# Fitting a helical minibinder to an acidic face of a DUF1877 protein

A tyrosine, set in a loop between a glycine pair and a proline, is the only aromatic residue in this site on a DUF1877 domain-containing protein from Streptomycetaceae. Aspartates and glutamates fill much of the surrounding surface. The binder is a 63-residue miniprotein with two helices.

Target sequence: MGTVMSFTALTPQQLERATEDPDRAGEFLDAHYDHDGEDGIAPEAFGGYLDKAWAGVQFLLDAADATVELDQGGYPIDDKGLNGWTVEDVRRTAGQLRELPWERLAEHYDPVRMTERAVYPGVWQSDPEGELEYLRVHYAVLVAFFDDAARAGSAAILQFG

Starting binder: QLEYFFRRFLERLERLIARFLERMAAAGREDREEVFDQFLRKLEAFLERWERAFDILRRRWRR

Every structure here comes from a model, and every effect on binding is a prediction drawn from those structures, with nothing measured. All mutations are in the binder, and each mutant is built from and compared with the running best, initially the starting design.

## Charged contacts along both helices

The mutant R19E with R52D comes out far behind in the prediction. Binder R19, in helix 1, forms a salt bridge with target D71, while R52, in helix 2, forms one with target D89. Reversing both charges plausibly sets acid against acid, but the model cannot place the mutant reliably, so the new contacts are unknown.

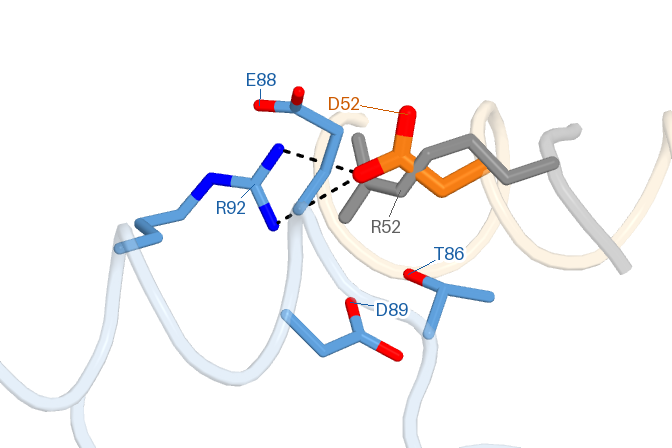
R52D near target E88, D89 and R92, with the old side chain gray, the new one orange and target residues blue. These views use one predicted model apiece and draw its polar contacts as dashes; the text counts only contacts that most of the models share.

Combining R19Y and R23Q in helix 1 makes the binder much less likely to bind, by the model. The pair gives up the salt bridge to target D71 but also removes a positive charge lying close to target R117. With no dependable pose, the effects cannot be separated.

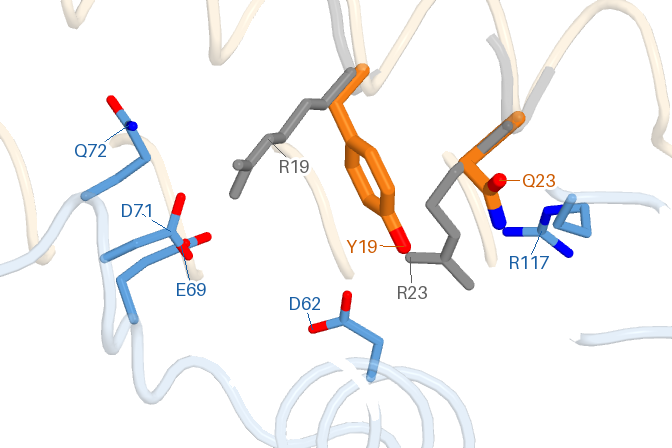
R19Y and R23Q, laid onto the earlier design's pose, near target D62, D71 and R117.

## The Y75 loop and its acidic flanks

Together, Q1R and Y4W are predicted to stabilize the complex. At the binder's N-terminus, Q1 has no lasting contact, whereas R1 hydrogen-bonds to the backbone of target T19 and I77 and rests on P22. In helix 1, Y4 only grazes target D79, while the larger W4 covers target P76 through D79 and hydrogen-bonds to D79. Both plausibly fill unused surface, and this mutant becomes the running best.

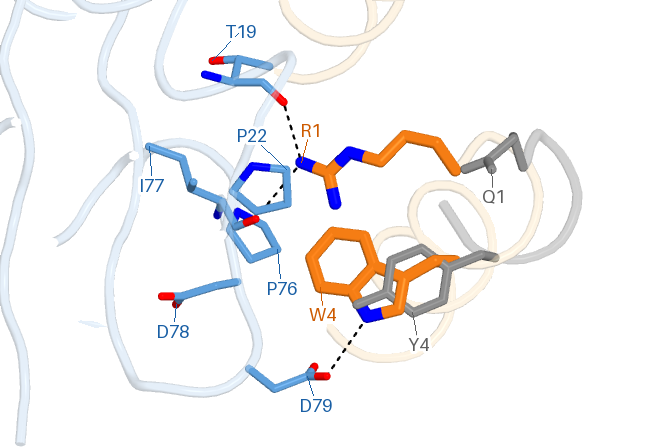
Q1R and Y4W beside target T19, P22 and P76 through D79.

K42A with R49S, both in helix 2, is predicted to destabilize the complex greatly. Binder K42 pairs with target D62 and E69, which alanine can neither reach nor neutralize. S49 hydrogen-bonds to target D89, where R49 had packed, but the binder shifts and its R1 loses its hold.

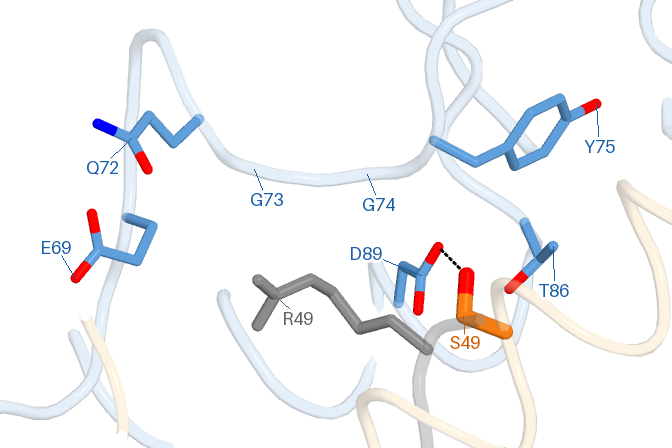
R49S near target Q72, G73, G74 and D89.

The prediction puts R12K with E48T far behind. From helix 1, binder R12 lies on target P76 and hydrogen-bonds to N83 and the G73 backbone, an arrangement that lysine's single amine may not reproduce. E48T, in helix 2, also removes a salt bridge to target R92. No trustworthy pose emerges to distinguish these losses.

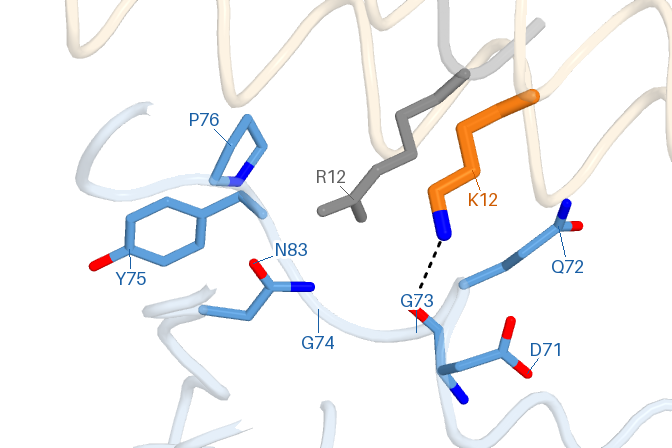
R12K near target G73, P76 and N83.

With R12S and R19S, the model finds binding far less likely. Binder S12 hydrogen-bonds to target Q72 in place of the arginine's contacts with G73, P76 and N83. S19 keeps no stable contact, whereas R19 in the running best pairs with target E69 and D71. The pose moves, again dislodging binder R1.

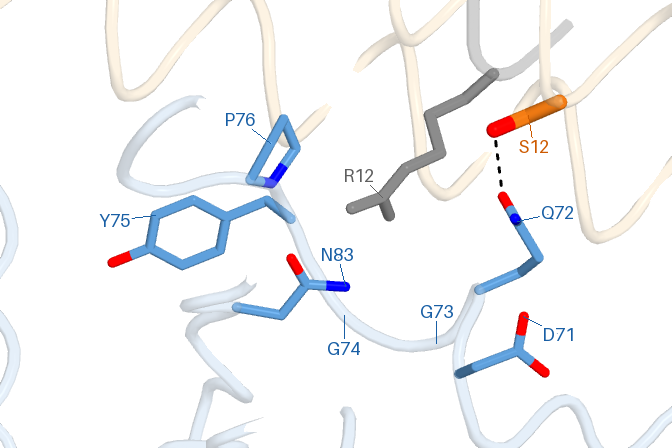
R12S near target Q72, G73, P76 and N83.

## Around target D65 and P76

R19N plus R41H falls far behind in the prediction. Binder R41, in helix 2, forms a salt bridge with target D65, and histidine, shorter and mostly neutral, is probably a poor substitute. Position 19 loses its salt bridges too, and the uncertain pose leaves the cause open.

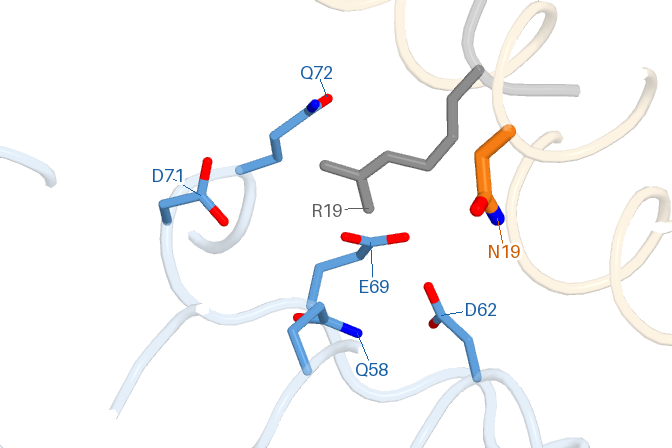
R19N near target D62, E69, D71 and Q72.

A26S with R41T is predicted to be strongly destabilizing. Binder A26, in helix 1, only brushes target R117, and serine is a small change. Losing the charge that faces target D65 seems the likelier cause, although there is no reliable structure to confirm it.

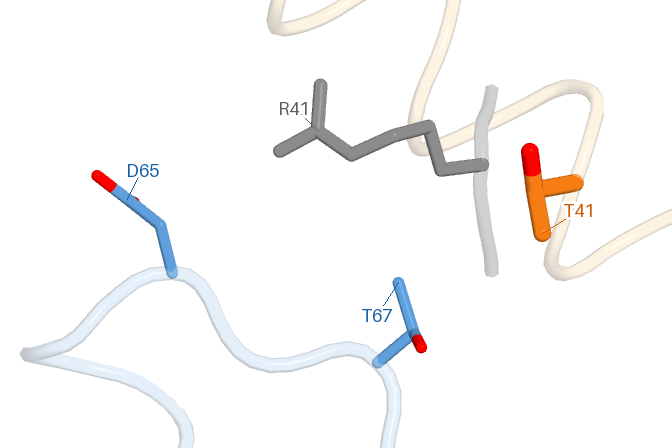
R41T near target D65 and T67.

The mutant carrying F5L and R12K is much less likely to bind, by the model. Binder F5, in helix 1, packs against target Y75, and neither new side chain can be placed with confidence. R12K has now met this result with different partners, suggesting that positive charge alone cannot do the arginine's job.

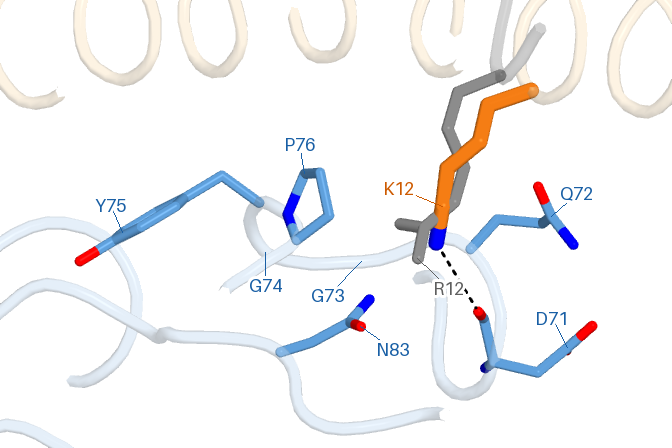
R12K beside target G73, Y75, P76 and N83.

R49Y with R52L comes out well behind in the prediction. Both binder arginines meet target D89, and R52 also packs against target E88. Uncharged, more hydrophobic replacements plausibly suit this acidic patch poorly, though the model settles on no pose.

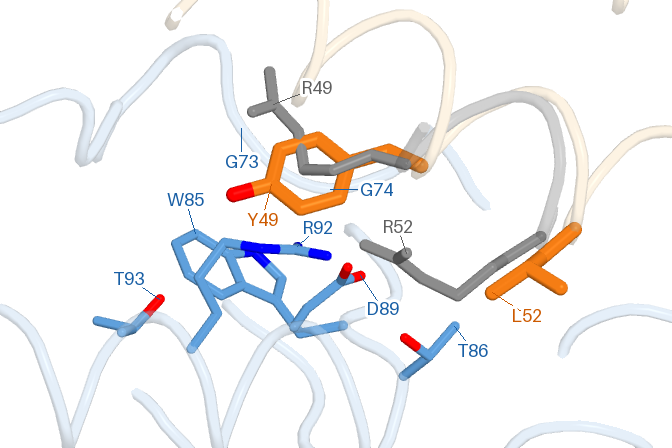
R49Y and R52L near target G74, D89 and R92.

Pairing R12T and R41N is predicted to destabilize the complex severely. The binder gives up the arginine that reaches target G73 and N83, along with the one paired with target D65. Short, neutral side chains probably cannot span either gap, but their placement is unresolved.

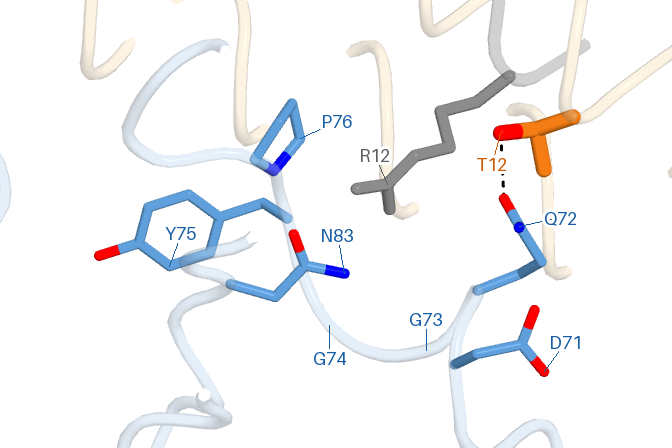
R12T near target G73, P76 and N83.

## The rim and the middle of helix 2

A26E with I56M comes out about level in the prediction. Binder E26 gains a salt bridge to target R117, and M56, in helix 2, adds target Y75 to the isoleucine's contacts with E16 and T19. These additions bring no evident benefit, perhaps because exposed contacts compete with water, and the running best stands.

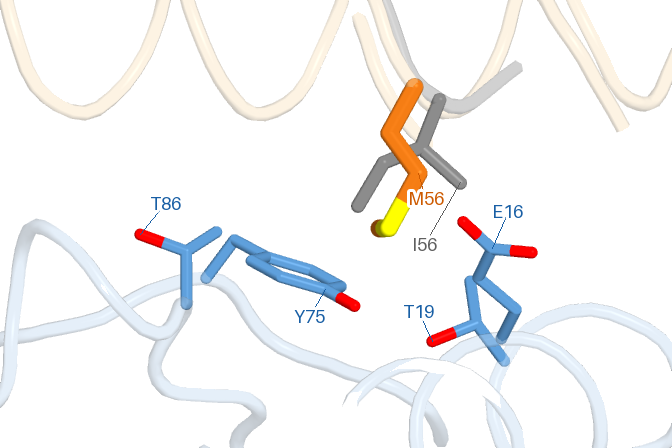
I56M near target E16, T19 and Y75.

R19N with A45Q makes the binder more likely to bind, by the model. In helix 2, A45 has no consistent partner, but Q45 hydrogen-bonds to target Q96 and to both the side chain and backbone of T67. A glutamine amide can donate and accept hydrogen bonds, which suits this polar spot. Binder N19 only skims target Q72, so the salt bridges of R19 are dispensable here. Q45 is the likelier source of the gain, and R41H now looks more suspect in the earlier R19N mutant, though neither is tested alone. Both mutations join the running best.

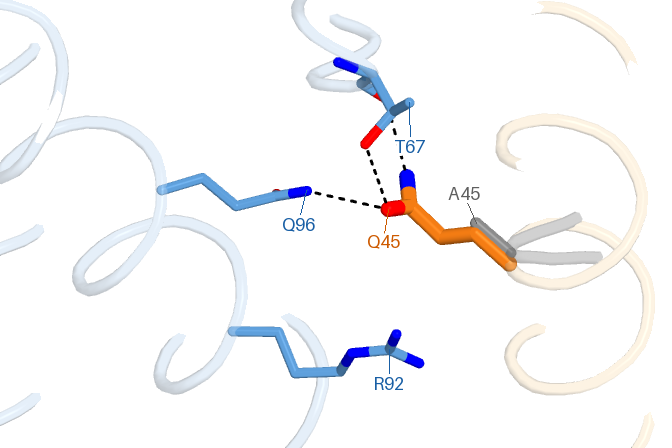
A45Q beside target T67, R92 and Q96.

E34T and R60K, toward opposite ends of helix 2, leave predicted stability about unchanged. Binder T34 removes a negative charge close to target D65, while K60 still packs on target E20 but loses the arginine's salt bridge. The effects may cancel or both be small, and neither mutation is kept.

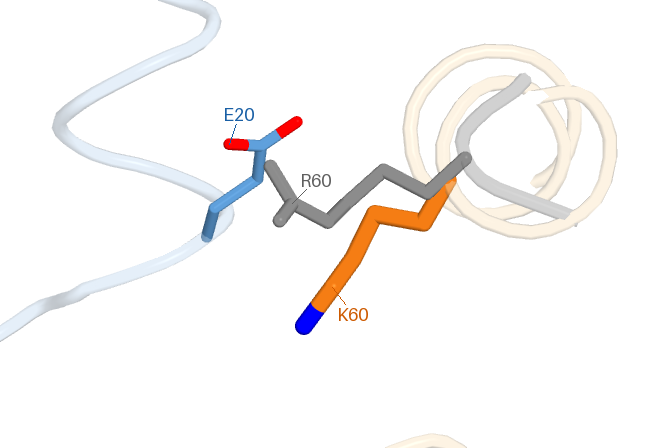
R60K beside target E20.

By the model, F5L with I56V is about as likely to bind as the running best, which stays in place. Binder L5 only grazes target Y75 and P76, where F5 packs on T19 and Y75. V56 keeps target E16 and T19 but loses Y75, and binder R63 gains a salt bridge to target E16. This tolerance of leucine points further toward R12K in the earlier F5L mutant.

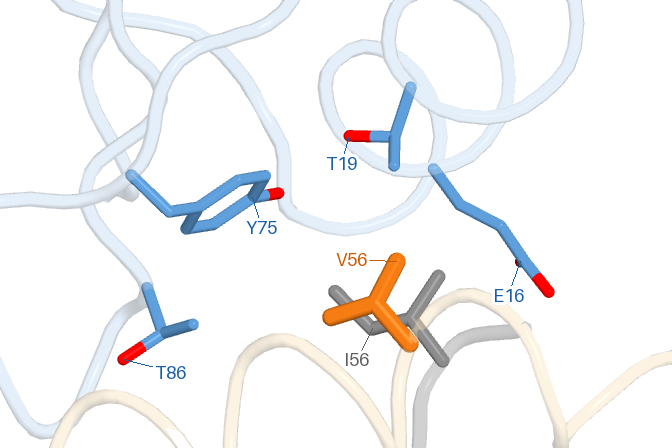
I56V near target E16, T19 and Y75.

R8Q with E34R draws roughly even in the prediction and is not carried forward. In helix 1, Q8 rests on target P76 as R8 does, suggesting that this contact needs no charge. Binder R34 removes the like-charge pairing with target D65 but only packs against it, and binder W4 loses its hydrogen bond to target D79.

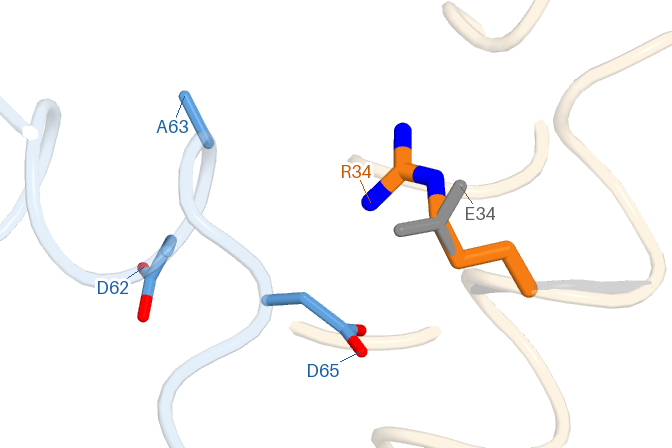
E34R near target D62 and D65.

## The glycine pair and its neighbors

R1M with R49Y is predicted to destabilize the complex sharply. Binder M1 trades the arginine's backbone hydrogen bonds for a glancing contact with target D79. In the running best, binder R49 hydrogen-bonds to the backbone of target Q72 and G74. Y49 instead packs along target Q72 through P76 and hydrogen-bonds to N83, but the binder shifts and its W4 loses contact with target I77. Broad packing at one position evidently does not guarantee a better overall fit.

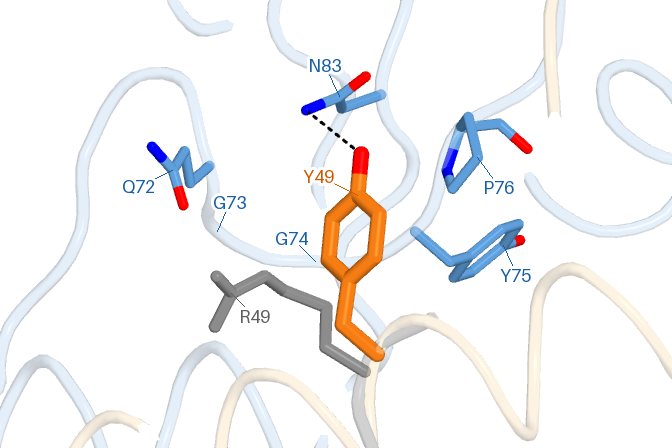
R49Y near target Q72 through P76 and N83, with the old binder laid onto the new pose.

R12V with R15N, both in helix 1, comes out behind in the prediction. Binder N15 keeps the arginine's packing on target Q72 and adds a hydrogen bond. V12 also touches target Q72 but gives up G73, P76 and N83, and binder R1 loses its contacts. As in the other position 12 mutants, losing that arginine is a plausible cause.

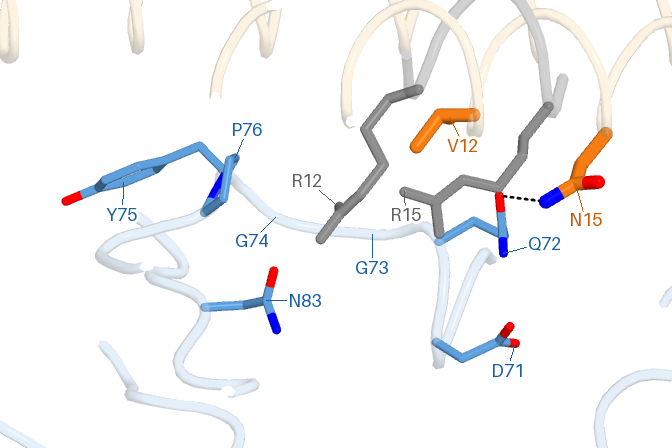
R12V and R15N near target Q72, G73, P76 and N83.

F5L with R59E neither stabilizes nor destabilizes the predicted complex appreciably, so the running best is retained. Binder L5 again makes only light contact, here with target P76. Near the end of helix 2, E59 replaces a salt bridge to target E16 with a like-charge pairing. The contacts do not explain why this costs so little.

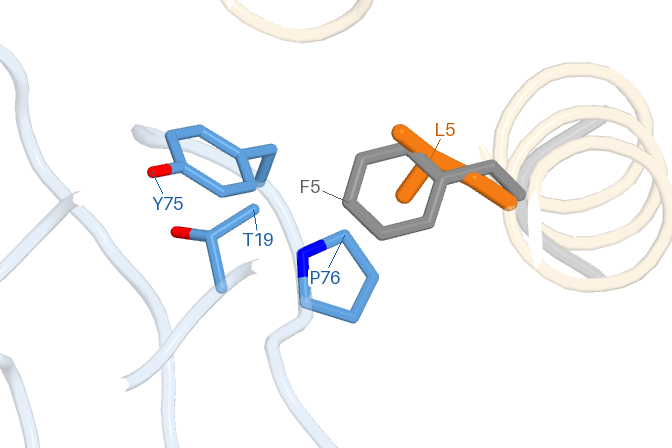
F5L near target T19, Y75 and P76.

## What the target wants from a binder

The best design carries Q1R, Y4W, R19N and A45Q, and is far more likely to bind than the starting design, by the model, which is confident in its interface.

Final binder: RLEWFFRRFLERLERLIANFLERMAAAGREDREEVFDQFLRKLEQFLERWERAFDILRRRWRR

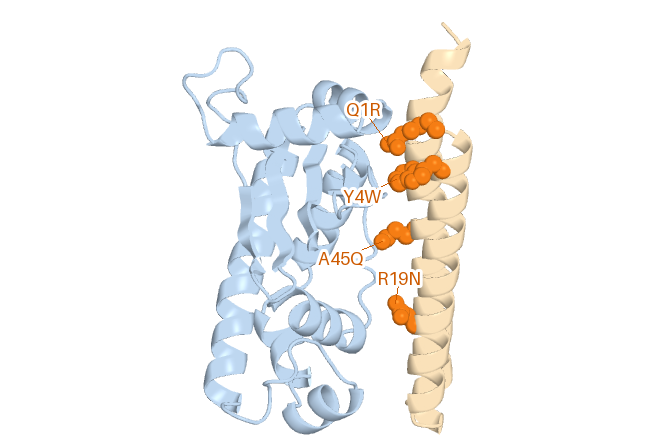
The final complex, with the target pale blue, the binder pale orange and side chains that differ from the start as orange spheres.

The predictions favor long side chains that hydrogen-bond to the target's loop backbone: binder R12 at G73, R49 at Q72 and G74, and R1 at T19 and I77. They also favor a broad aromatic, binder W4, across target P76 through D79, and an amide, binder Q45, between target T67 and Q96. Positive charge appears to suit the acidic patches, with binder R41 at target D65, K42 at D62 and E69, and R52 at D89. Since all mutations come in pairs, each assignment is an inference.

The changes to avoid are replacing binder R12, even with lysine, and replacing R41, R49 or R52, since every such mutant comes out behind in the prediction. Binder position 19 can be an asparagine alongside Q45, and positions 5, 8, 34, 56, 59 and 60 accept the substitutions tried in at least one pairing. Adding contacts at the rim brings no predicted gain, and every mutant seen to shift the pose is far less likely to bind, by the model.